# Nanobody variants against ribonuclease VapC

The nanobody covered a surface of ribonuclease VapC from Bacteroidota that comprised the N-terminal segment, two helix ends, and the neighbouring strands and loops.

Target sequence: MAAEKIICDTDVIIDYFDTRKSRHEETRIILEQKIGFQHILISSITKMELISGANNKADLHKISKDINRFGVLLINPEINLRAIDLVQSYRLSHGLAIADAMIAATAIQTELKLFTYNIKDFKFISKLSLYKPE

Starting nanobody: EVQLVESGGGLVQPGGSLTLSCAASGSLSDLWSVAWYRQAPGKKRELVAGINIYGFTDYMDSVKGRFTISRDNAKNSVYLQMNSLRAEDTAVYYCAADLNTLYGPEEYWGQGTLVTVSS

Predicted complex (target, then binder):
């Protein structure tokens, strides 16, 4: 029986790679020691957000190589339909962003927990399970 | 469907070495990663080491510097070199492979090989 696979949100991955972030060391310990890279997945939305942070082609190459350690979950029709439902349900009440809806839908449809530091942006989504490292 | 066959387990003295092999058969073109897990009696199965299609490796802390995972794509095989073995390394070792499908991860498991570290 394998250890649990976890979807990591963009803010977690940024804090993992950027040594200037206040949560860098905490995030490193969680990803490397508690979860393990073999069990870390990112949504295609997170991959696009990380890539979009590149300032030049050298930076893009480095980002791409660094994130190859994580598995990537692509969007399928069920994920897309779920995201539409989430936006319809939570945009007006909670300001749910389209990107966050797609990330949450990925986690819901694969039945995996989402690790994020932006708890307030996701906690209201009833079918979404959040990973708690402690 | 992927079939995984482990070999190389056995009895070894503390400080000794073993090489575990995991031979994959069937269709492997989409294999995302292969990992070794172990389970000691009464314990939960734990990740020991993993290697993905890009060659990125991951190790549990207690084996870093002692164990090395490697991949031979030509032979469809993954190896775990275990050095400086300790009594606490005694366990059944399992090879597992992940395929990332559009619908989530799909796992395949071998039947396990026993490693006993004893005087």
């Amino acid at each position: 029986m394998a250890a649990e696979k976890i979807i990591c949100d963009t803010d977690v991955i940024i804090d993992y790679f950027d040594t200037r972030k206040s949560r860098h060391e905490e995030t490193r310990i969680i990803l490397e020691q508690k979860i393990g890279f073999q069990h870390i997945l990112i949504s295609s939305i997170t991959k696009m957000e990380l890539i979009s942070g590149a300032n030049n082609k050298a930076d893009l190459h480095k980002i791409s190589k660094d994130i190859n350690r994580f598995g990537v979950l692509l969007i399928n029709p069920e994920i897309n339909l779920r995201a539409i439902d989430l936006v319809q349900s939570y945009r007006l009440s909670h300001g749910l962003a389209i990107a966050d809806a797609m990330i949450a839908a990925t986690a819901i449809q694969t039945e995996l927990k989402l690790f994020t530091y932006n708890i307030k942006d996701f906690k209201f989504i009833s079918k979404l399970s959040l990973y708690k490292p402690e | 469907e992927v079939q995984l066959v482990e070999s190389g387990g056995g009895l070894v003295q503390p400080g000794g070495s073993l090489t575990l092999s995991c031979a994959a058969s069937g269709s492997l073109s989409d294999l995302w990663s292969v990992a070794w897990y172990r389970q000691a009696p009464g314990k939960k199965r734990e990740l020991v080491a993993g290697i993905n299609i890009y060659g990125f490796t991951d190790y549990m802390d207690s084996v870093k510097g002692r164990f090395t995972i490697s991949r031979d794509n030509a032979k469809n095989s993954v190896y775990l070199q275990m050095n400086s073995l300790r009594a606490e390394d005694t366990a059944v070792y399992y090879c597992a492979a992940d395929l990332n499908t559009l619908y989530g991860p799909e796992e395949y498991w071998g039947q396990g090989t026993l490693v006993t570290v004893s005087s």

The target presented Lys5 near its N-terminus, polar groups around Gln38 and Asn68, and nonpolar surface at Leu41, Gly71 and Leu74. Numbering is sequential along each chain and follows no antibody scheme. All structures and binding changes were computed, not measured. Each variant was compared with the template, the best design up to that point.

## 1. E107D

In the binder's CDR3, Glu107 formed a salt bridge with target Lys5. Shortening it was predicted to be severely damaging, and the variant could not be placed reliably. Aspartate kept the charge, so reach may have mattered in this template.

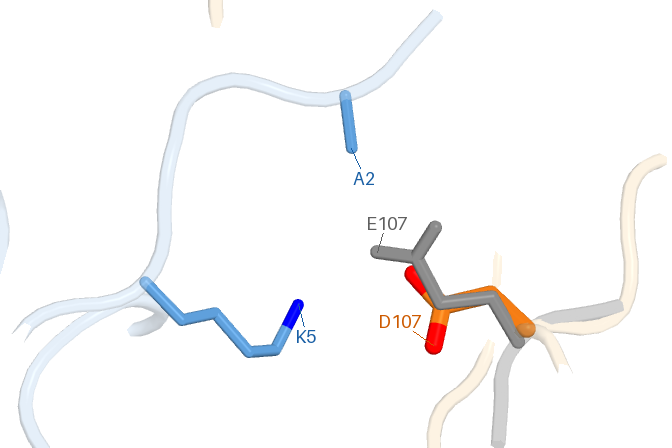
E107D overlaid on the template's pose near target Ala2 and Lys5, with the old side chain gray, the new one orange and target residues blue. Dashes in these pictures mark polar contacts in a single prediction; the text follows the consensus of the predictions, so the two can differ.

## 2. V34N and N52L

Binder Val34 grazed target Gln38, while binder Asn52 hydrogen-bonded to the backbone of target Asn68. Computed binding went down sharply, leaving no dependable pose. Leucine's side chain cannot form that bond, although a polar residue at 34 might also have disturbed the nanobody core.

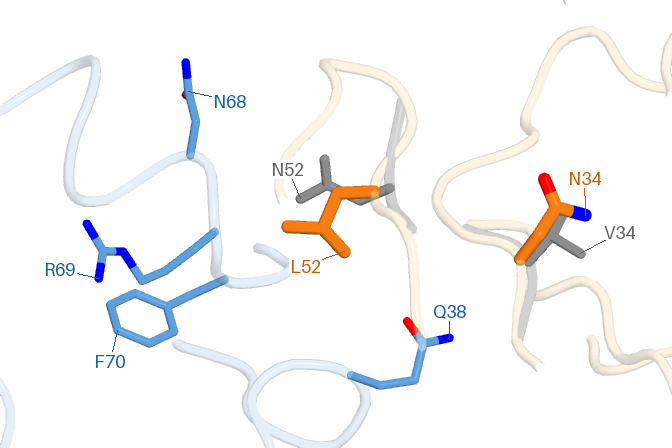
N52L and V34N overlaid on the template's pose, with target Gln38, Asn68, Arg69 and Phe70.

## 3. N52D and Y103R

Binder Asn52 bonded to the target backbone at Asn68, and binder Tyr103 rested against target Asn76. The variant scored far below the template, with uncertain placement. Either new charge could have been unwelcome at a previously neutral contact.

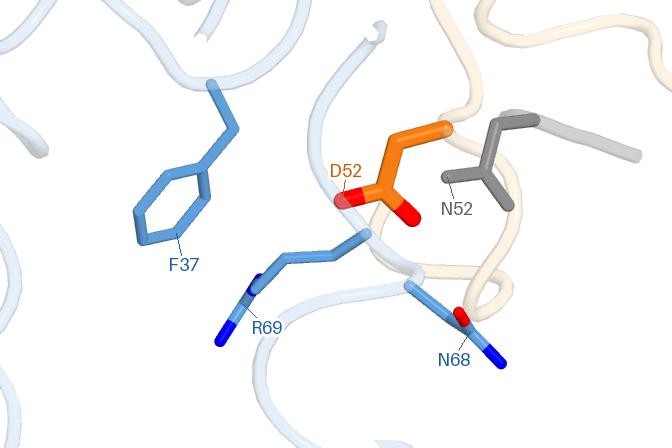
N52D with target Phe37, Asn68 and Arg69.

## 4. W32S and D58S

Trp32 in CDR1 covered target Leu41 and Gly71; Asp58 in CDR2 hydrogen-bonded to the backbone of target Phe37 and Gln38. Predicted binding was much weaker, and no reliable complex emerged. Serine may have been too small for either role.

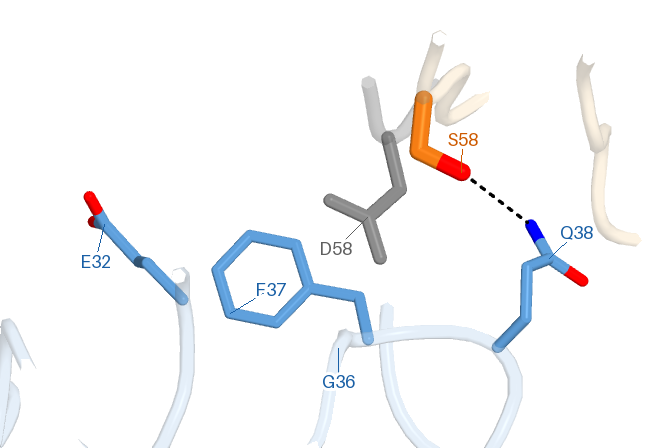
D58S with target Glu32, Gly36, Phe37 and Gln38.

## 5. S33R, F56W and L102F

Binder Ser33 hydrogen-bonded to target Gln38, while binder Phe56 and Leu102 lay against target Arg69 and Leu74, respectively. Enlarging all three was predicted to be highly damaging. Crowding was plausible, but there was no trustworthy pose in which to locate it.

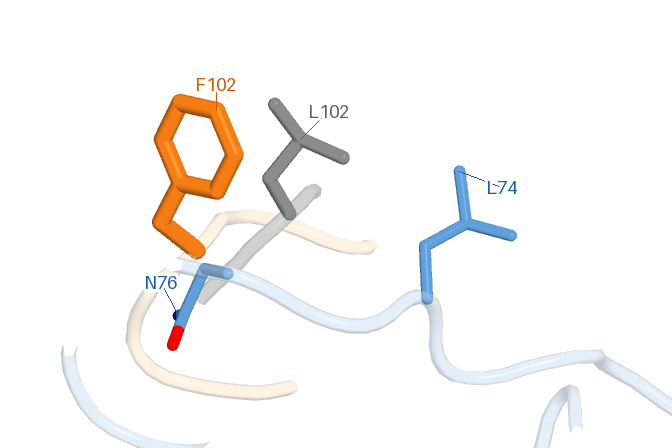
L102F with target Leu74 and Asn76.

## 6. Y54F, D58Y and E107R

Binder Tyr54 touched target Asn68, and the binder's Asp58 and Glu107 engaged the target backbone and Lys5, respectively. This combination scored far lower, without a settled orientation. Lost hydrogen bonds or a positive charge facing Lys5 could have contributed.

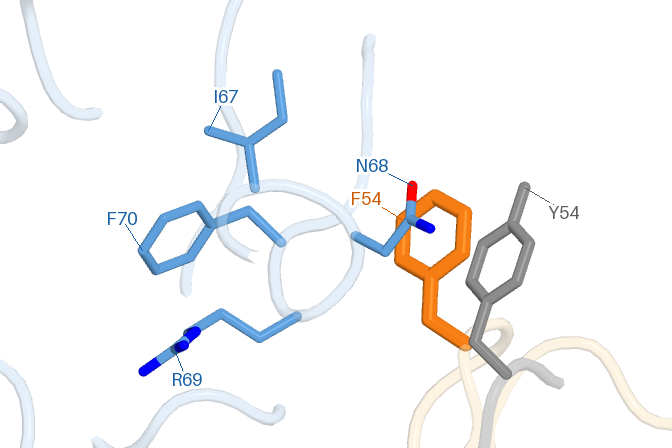
Y54F overlaid on the template's pose, with target Ile67, Asn68, Arg69 and Phe70.

## 7. W32Y

Binder Trp32, lying over target Leu41 and Gly71, was exchanged for another aromatic residue. Computed binding fell steeply, and the pose became uncertain. Glycine leaves its backbone accessible, and a broad indole probably covered this patch better than a phenol could.

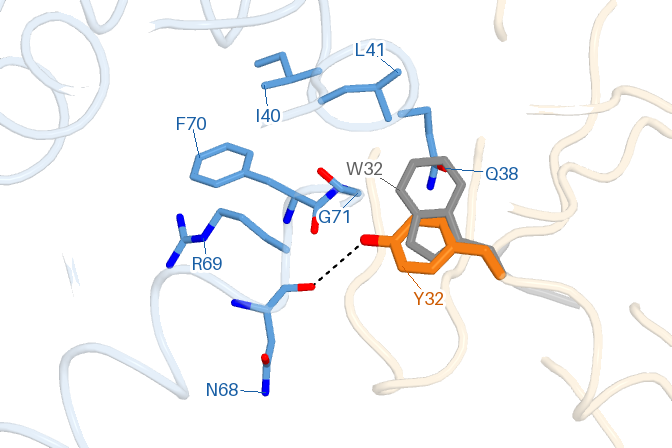
W32Y with target residues including Leu41, Phe70 and Gly71.

## 8. Y54T and D58Y

In CDR2, Tyr54 contacted target Asn68, and Asp58 held the backbone of target Phe37 and Gln38. The pair of mutations made predicted binding far weaker. No new contacts could be assigned, but threonine lacks a packing ring, and tyrosine was probably a poor substitute for a compact carboxylate.

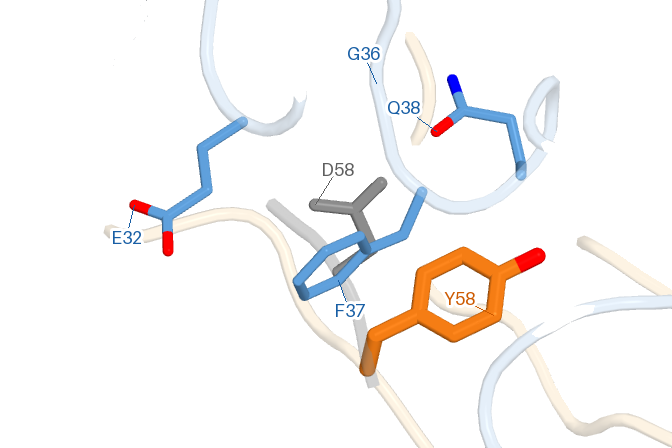
D58Y with target Glu32, Gly36, Phe37 and Gln38.

## 9. S33D and E107I

Binder Ser33 and Glu107 made polar links to target Gln38 and Lys5, respectively. Replacing both was predicted to be very damaging and left the complex ill-defined. Isoleucine cannot form a salt bridge, and burying aspartate may have added a penalty.

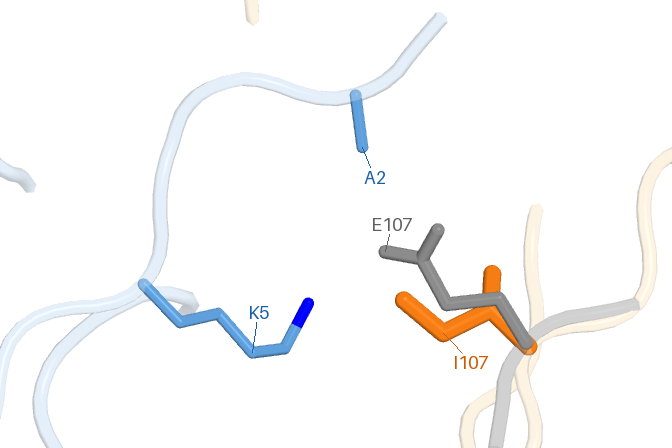
E107I overlaid on the template's pose, with target Ala2 and Lys5.

## 10. Y54S

Binder Tyr54 leaned against target Asn68. With serine there, the design scored far below the template and had no reliable placement. Both residues carry a hydroxyl, which suggested that the ring's surface or reach was what counted.

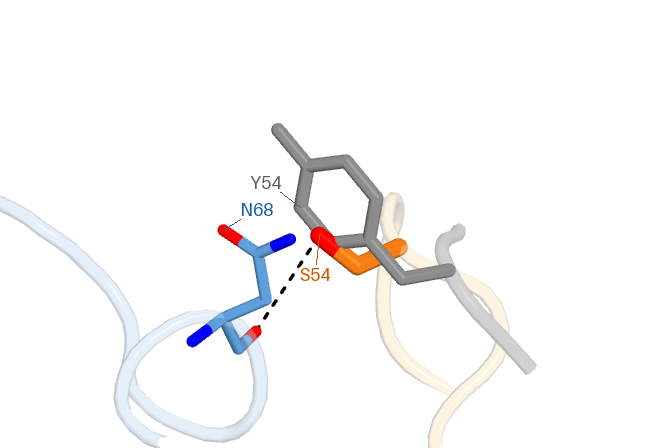
Y54S with target Asn68.

## 11. D98L

Asp98 in CDR3 formed a salt bridge with target Lys5. Leucine was predicted to be advantageous, and this variant became the template.

Leu98 lay against target Lys5, and binder Pro105 gained contact with target Leu112. Lysine has a long hydrocarbon stem that can accept nonpolar packing. Leucine may have exploited this while avoiding the cost of stripping water from an aspartate, with binder Glu107 still available to pair with the charge.

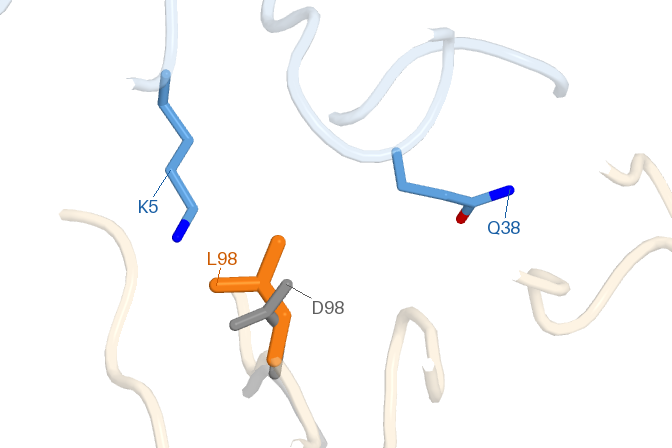
D98L with target Lys5 and Gln38.

## 12. Y54Q and D58A

Binder Tyr54 met target Asn68, while binder Asp58 sat along target Gly36 to Gln38 and bonded to the backbone. Computed binding dropped greatly, with no credible pose. Loss of the ring, the carboxylate or both was the likely cause.

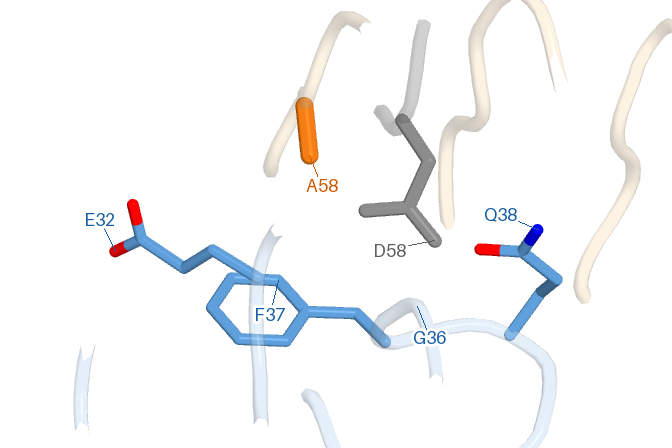
D58A with target Glu32, Gly36, Phe37 and Gln38.

## 13. I51K, N100I and P105M

Binder Ile51 only brushed target Gln38, as binder Asn100 did target Leu41, Gly71 and Val72. Binder Pro105 contacted target Leu41 and Leu112. Predicted binding was much stronger, and all three mutations were carried forward.

In the binder, Ile100 now sat against target Gly71 and Met105 reached target Lys5 as well as both leucines, while Lys51 remained marginal. Better nonpolar coverage by CDR3 was a reasonable inference, although no mutation was tested alone.

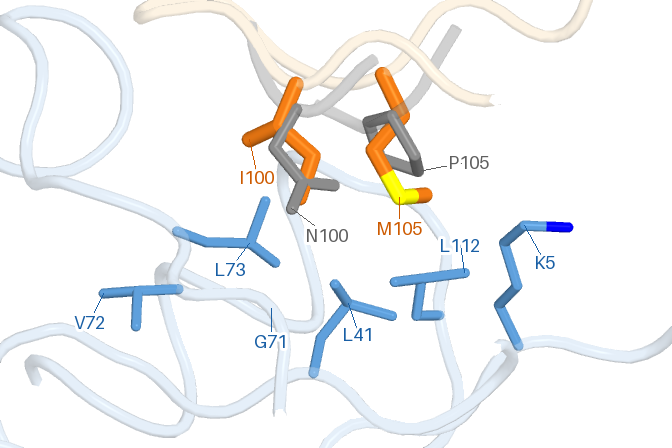
P105M and N100I with target Lys5, Leu41, Gly71, Val72, Leu73 and Leu112.

## 14. I100L

Binder Ile100 rested on target Gly71. Its isomer was predicted to be tolerated, scoring about level with the template, which was retained. Leu100 added contact with target Leu41, but binder Met105 lost its own, and binder Tyr37 lost packing against target His39. These shifts may have cancelled out.

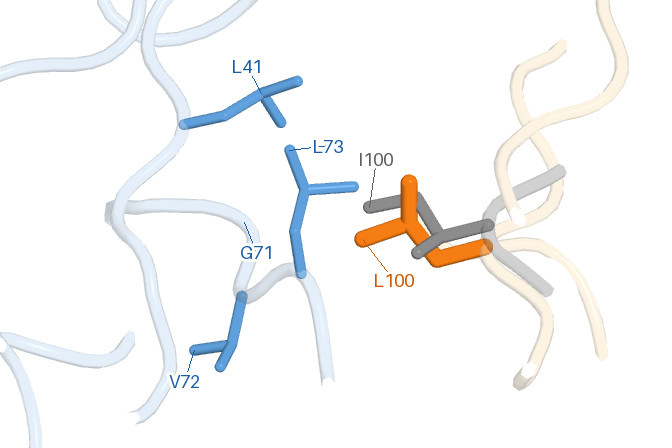
I100L with target Leu41, Gly71, Val72 and Leu73.

## 15. M105P and E107D

Binder Met105 touched target Lys5, Leu41 and Leu112, and binder Glu107 paired with that lysine. Computed binding went up, giving a new template.

The restored Pro105 kept methionine's partners. Asp107 retained the salt bridge, touched target Ala2 and hydrogen-bonded to the backbone of target Ala3. Binder Leu102 shifted its packing from target Asn76 to Leu74, while binder Asp58 lost packing against target Gln38.

E107D alone had scored far below the starting design. The intervening mutations may have seated CDR3 so that a shorter acid fitted, although its effect was not separated from that of proline.

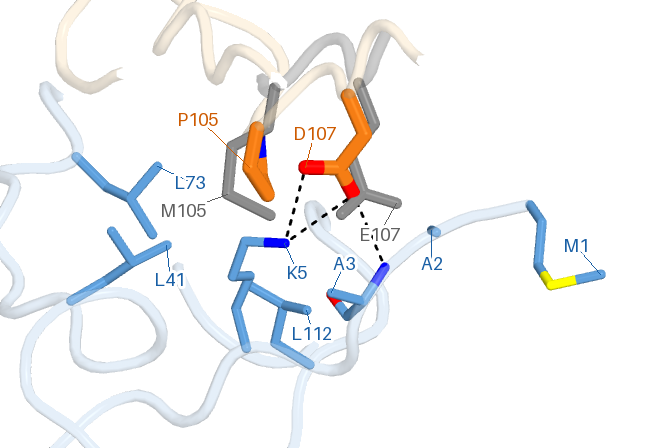
M105P and E107D with target residues including Ala2, Ala3, Lys5, Leu41 and Leu112.

## 16. W32H, F56Q and L102H

Binder Trp32 covered target Phe70 and Gly71, binder Phe56 met target Asn68 and Arg69, and binder Leu102 touched target Leu74. The polar replacements were predicted to be strongly damaging.

Gln56 added hydrogen bonds to the backbone of target Lys65 and Arg69, but His32 lost target Phe70 and His102 lost target Leu74. Binder Leu47 also parted from target His39, and binder Asp58 lost its bond to target Phe37. The new bonds apparently could not offset these losses.

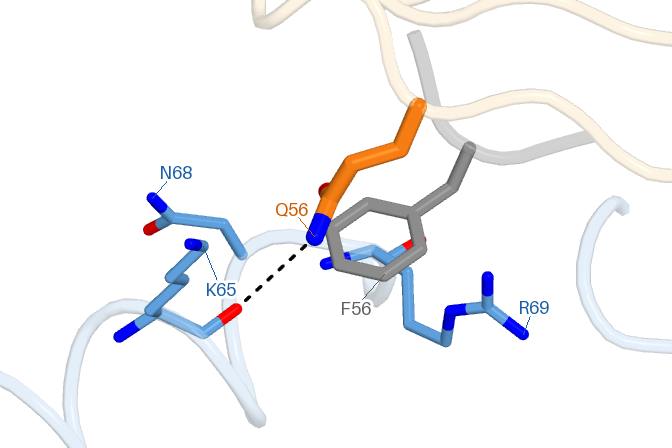
F56Q with target Lys65, Asn68 and Arg69.

## 17. W32L, K51T and L102V

Binder Trp32 lay across target Phe70 and Gly71, binder Lys51 skimmed target Gln38, and binder Leu102 met target Leu74. The variant scored far below the template.

Leu32 scarcely reached target Gly71, Thr51 made no lasting contact, and Val102 kept only its backbone bond to target Asn76. Packing by binder Phe56 and Ile100 shifted, and binder Asp58 again lost its bond to target Phe37. The smaller side chains probably left the interface underfilled.

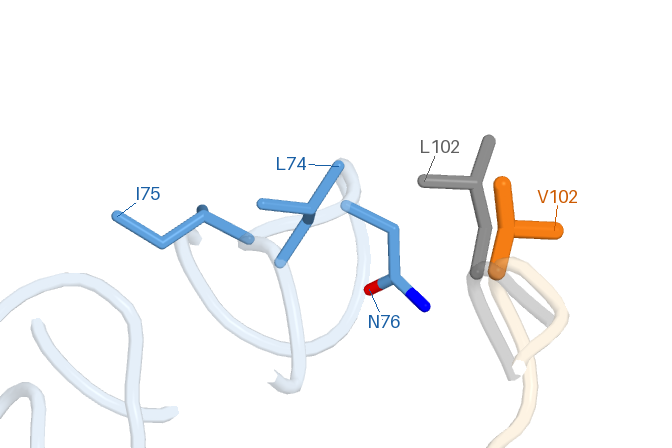
L102V with target Leu74, Ile75 and Asn76.

## Final design and target preferences

Variant 15 was the best overall and scored far above the start, from which it differed by I51K, D98L, N100I and E107D. Its interface was predicted with confidence.

Final nanobody: EVQLVESGGGLVQPGGSLTLSCAASGSLSDLWSVAWYRQAPGKKRELVAGKNIYGFTDYMDSVKGRFTISRDNAKNSVYLQMNSLRAEDTAVYYCAALLITLYGPEDYWGQGTLVTVSS

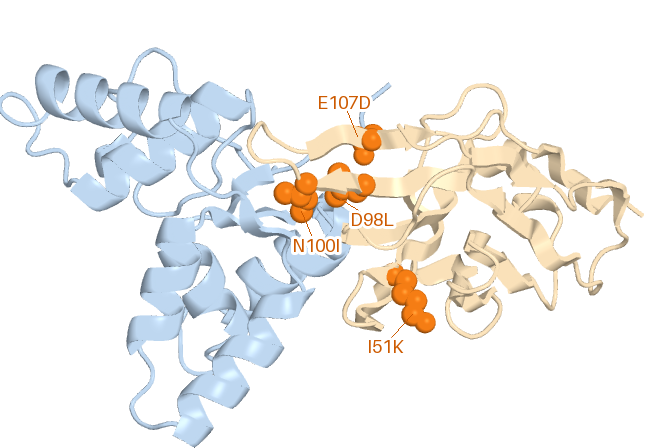
The final complex, with the target pale blue, the binder pale orange and side chains differing from the start as orange spheres.

The predictions favored broad nonpolar coverage: tryptophan at binder position 32 over target Phe70 and Gly71, leucine at 98 beside target Lys5, and isoleucine or leucine at 100 near target Gly71. Proline or methionine at 105 covered target Leu41 and Leu112. Tyrosine at 54 suited target Asn68, while support for binder Phe56 and Leu102 came only from combined mutations.

Around this packing, the favored designs kept binder Ser33, Asn52 and Asp58 as compact hydrogen-bonding partners, and an acid at 107 facing target Lys5, whose preferred length appeared to depend on its surroundings. The predictions argued against shrinking the binder's aromatics at 32 and 54, and against combinations that removed its polar anchors or traded packing for extra hydrogen bonds.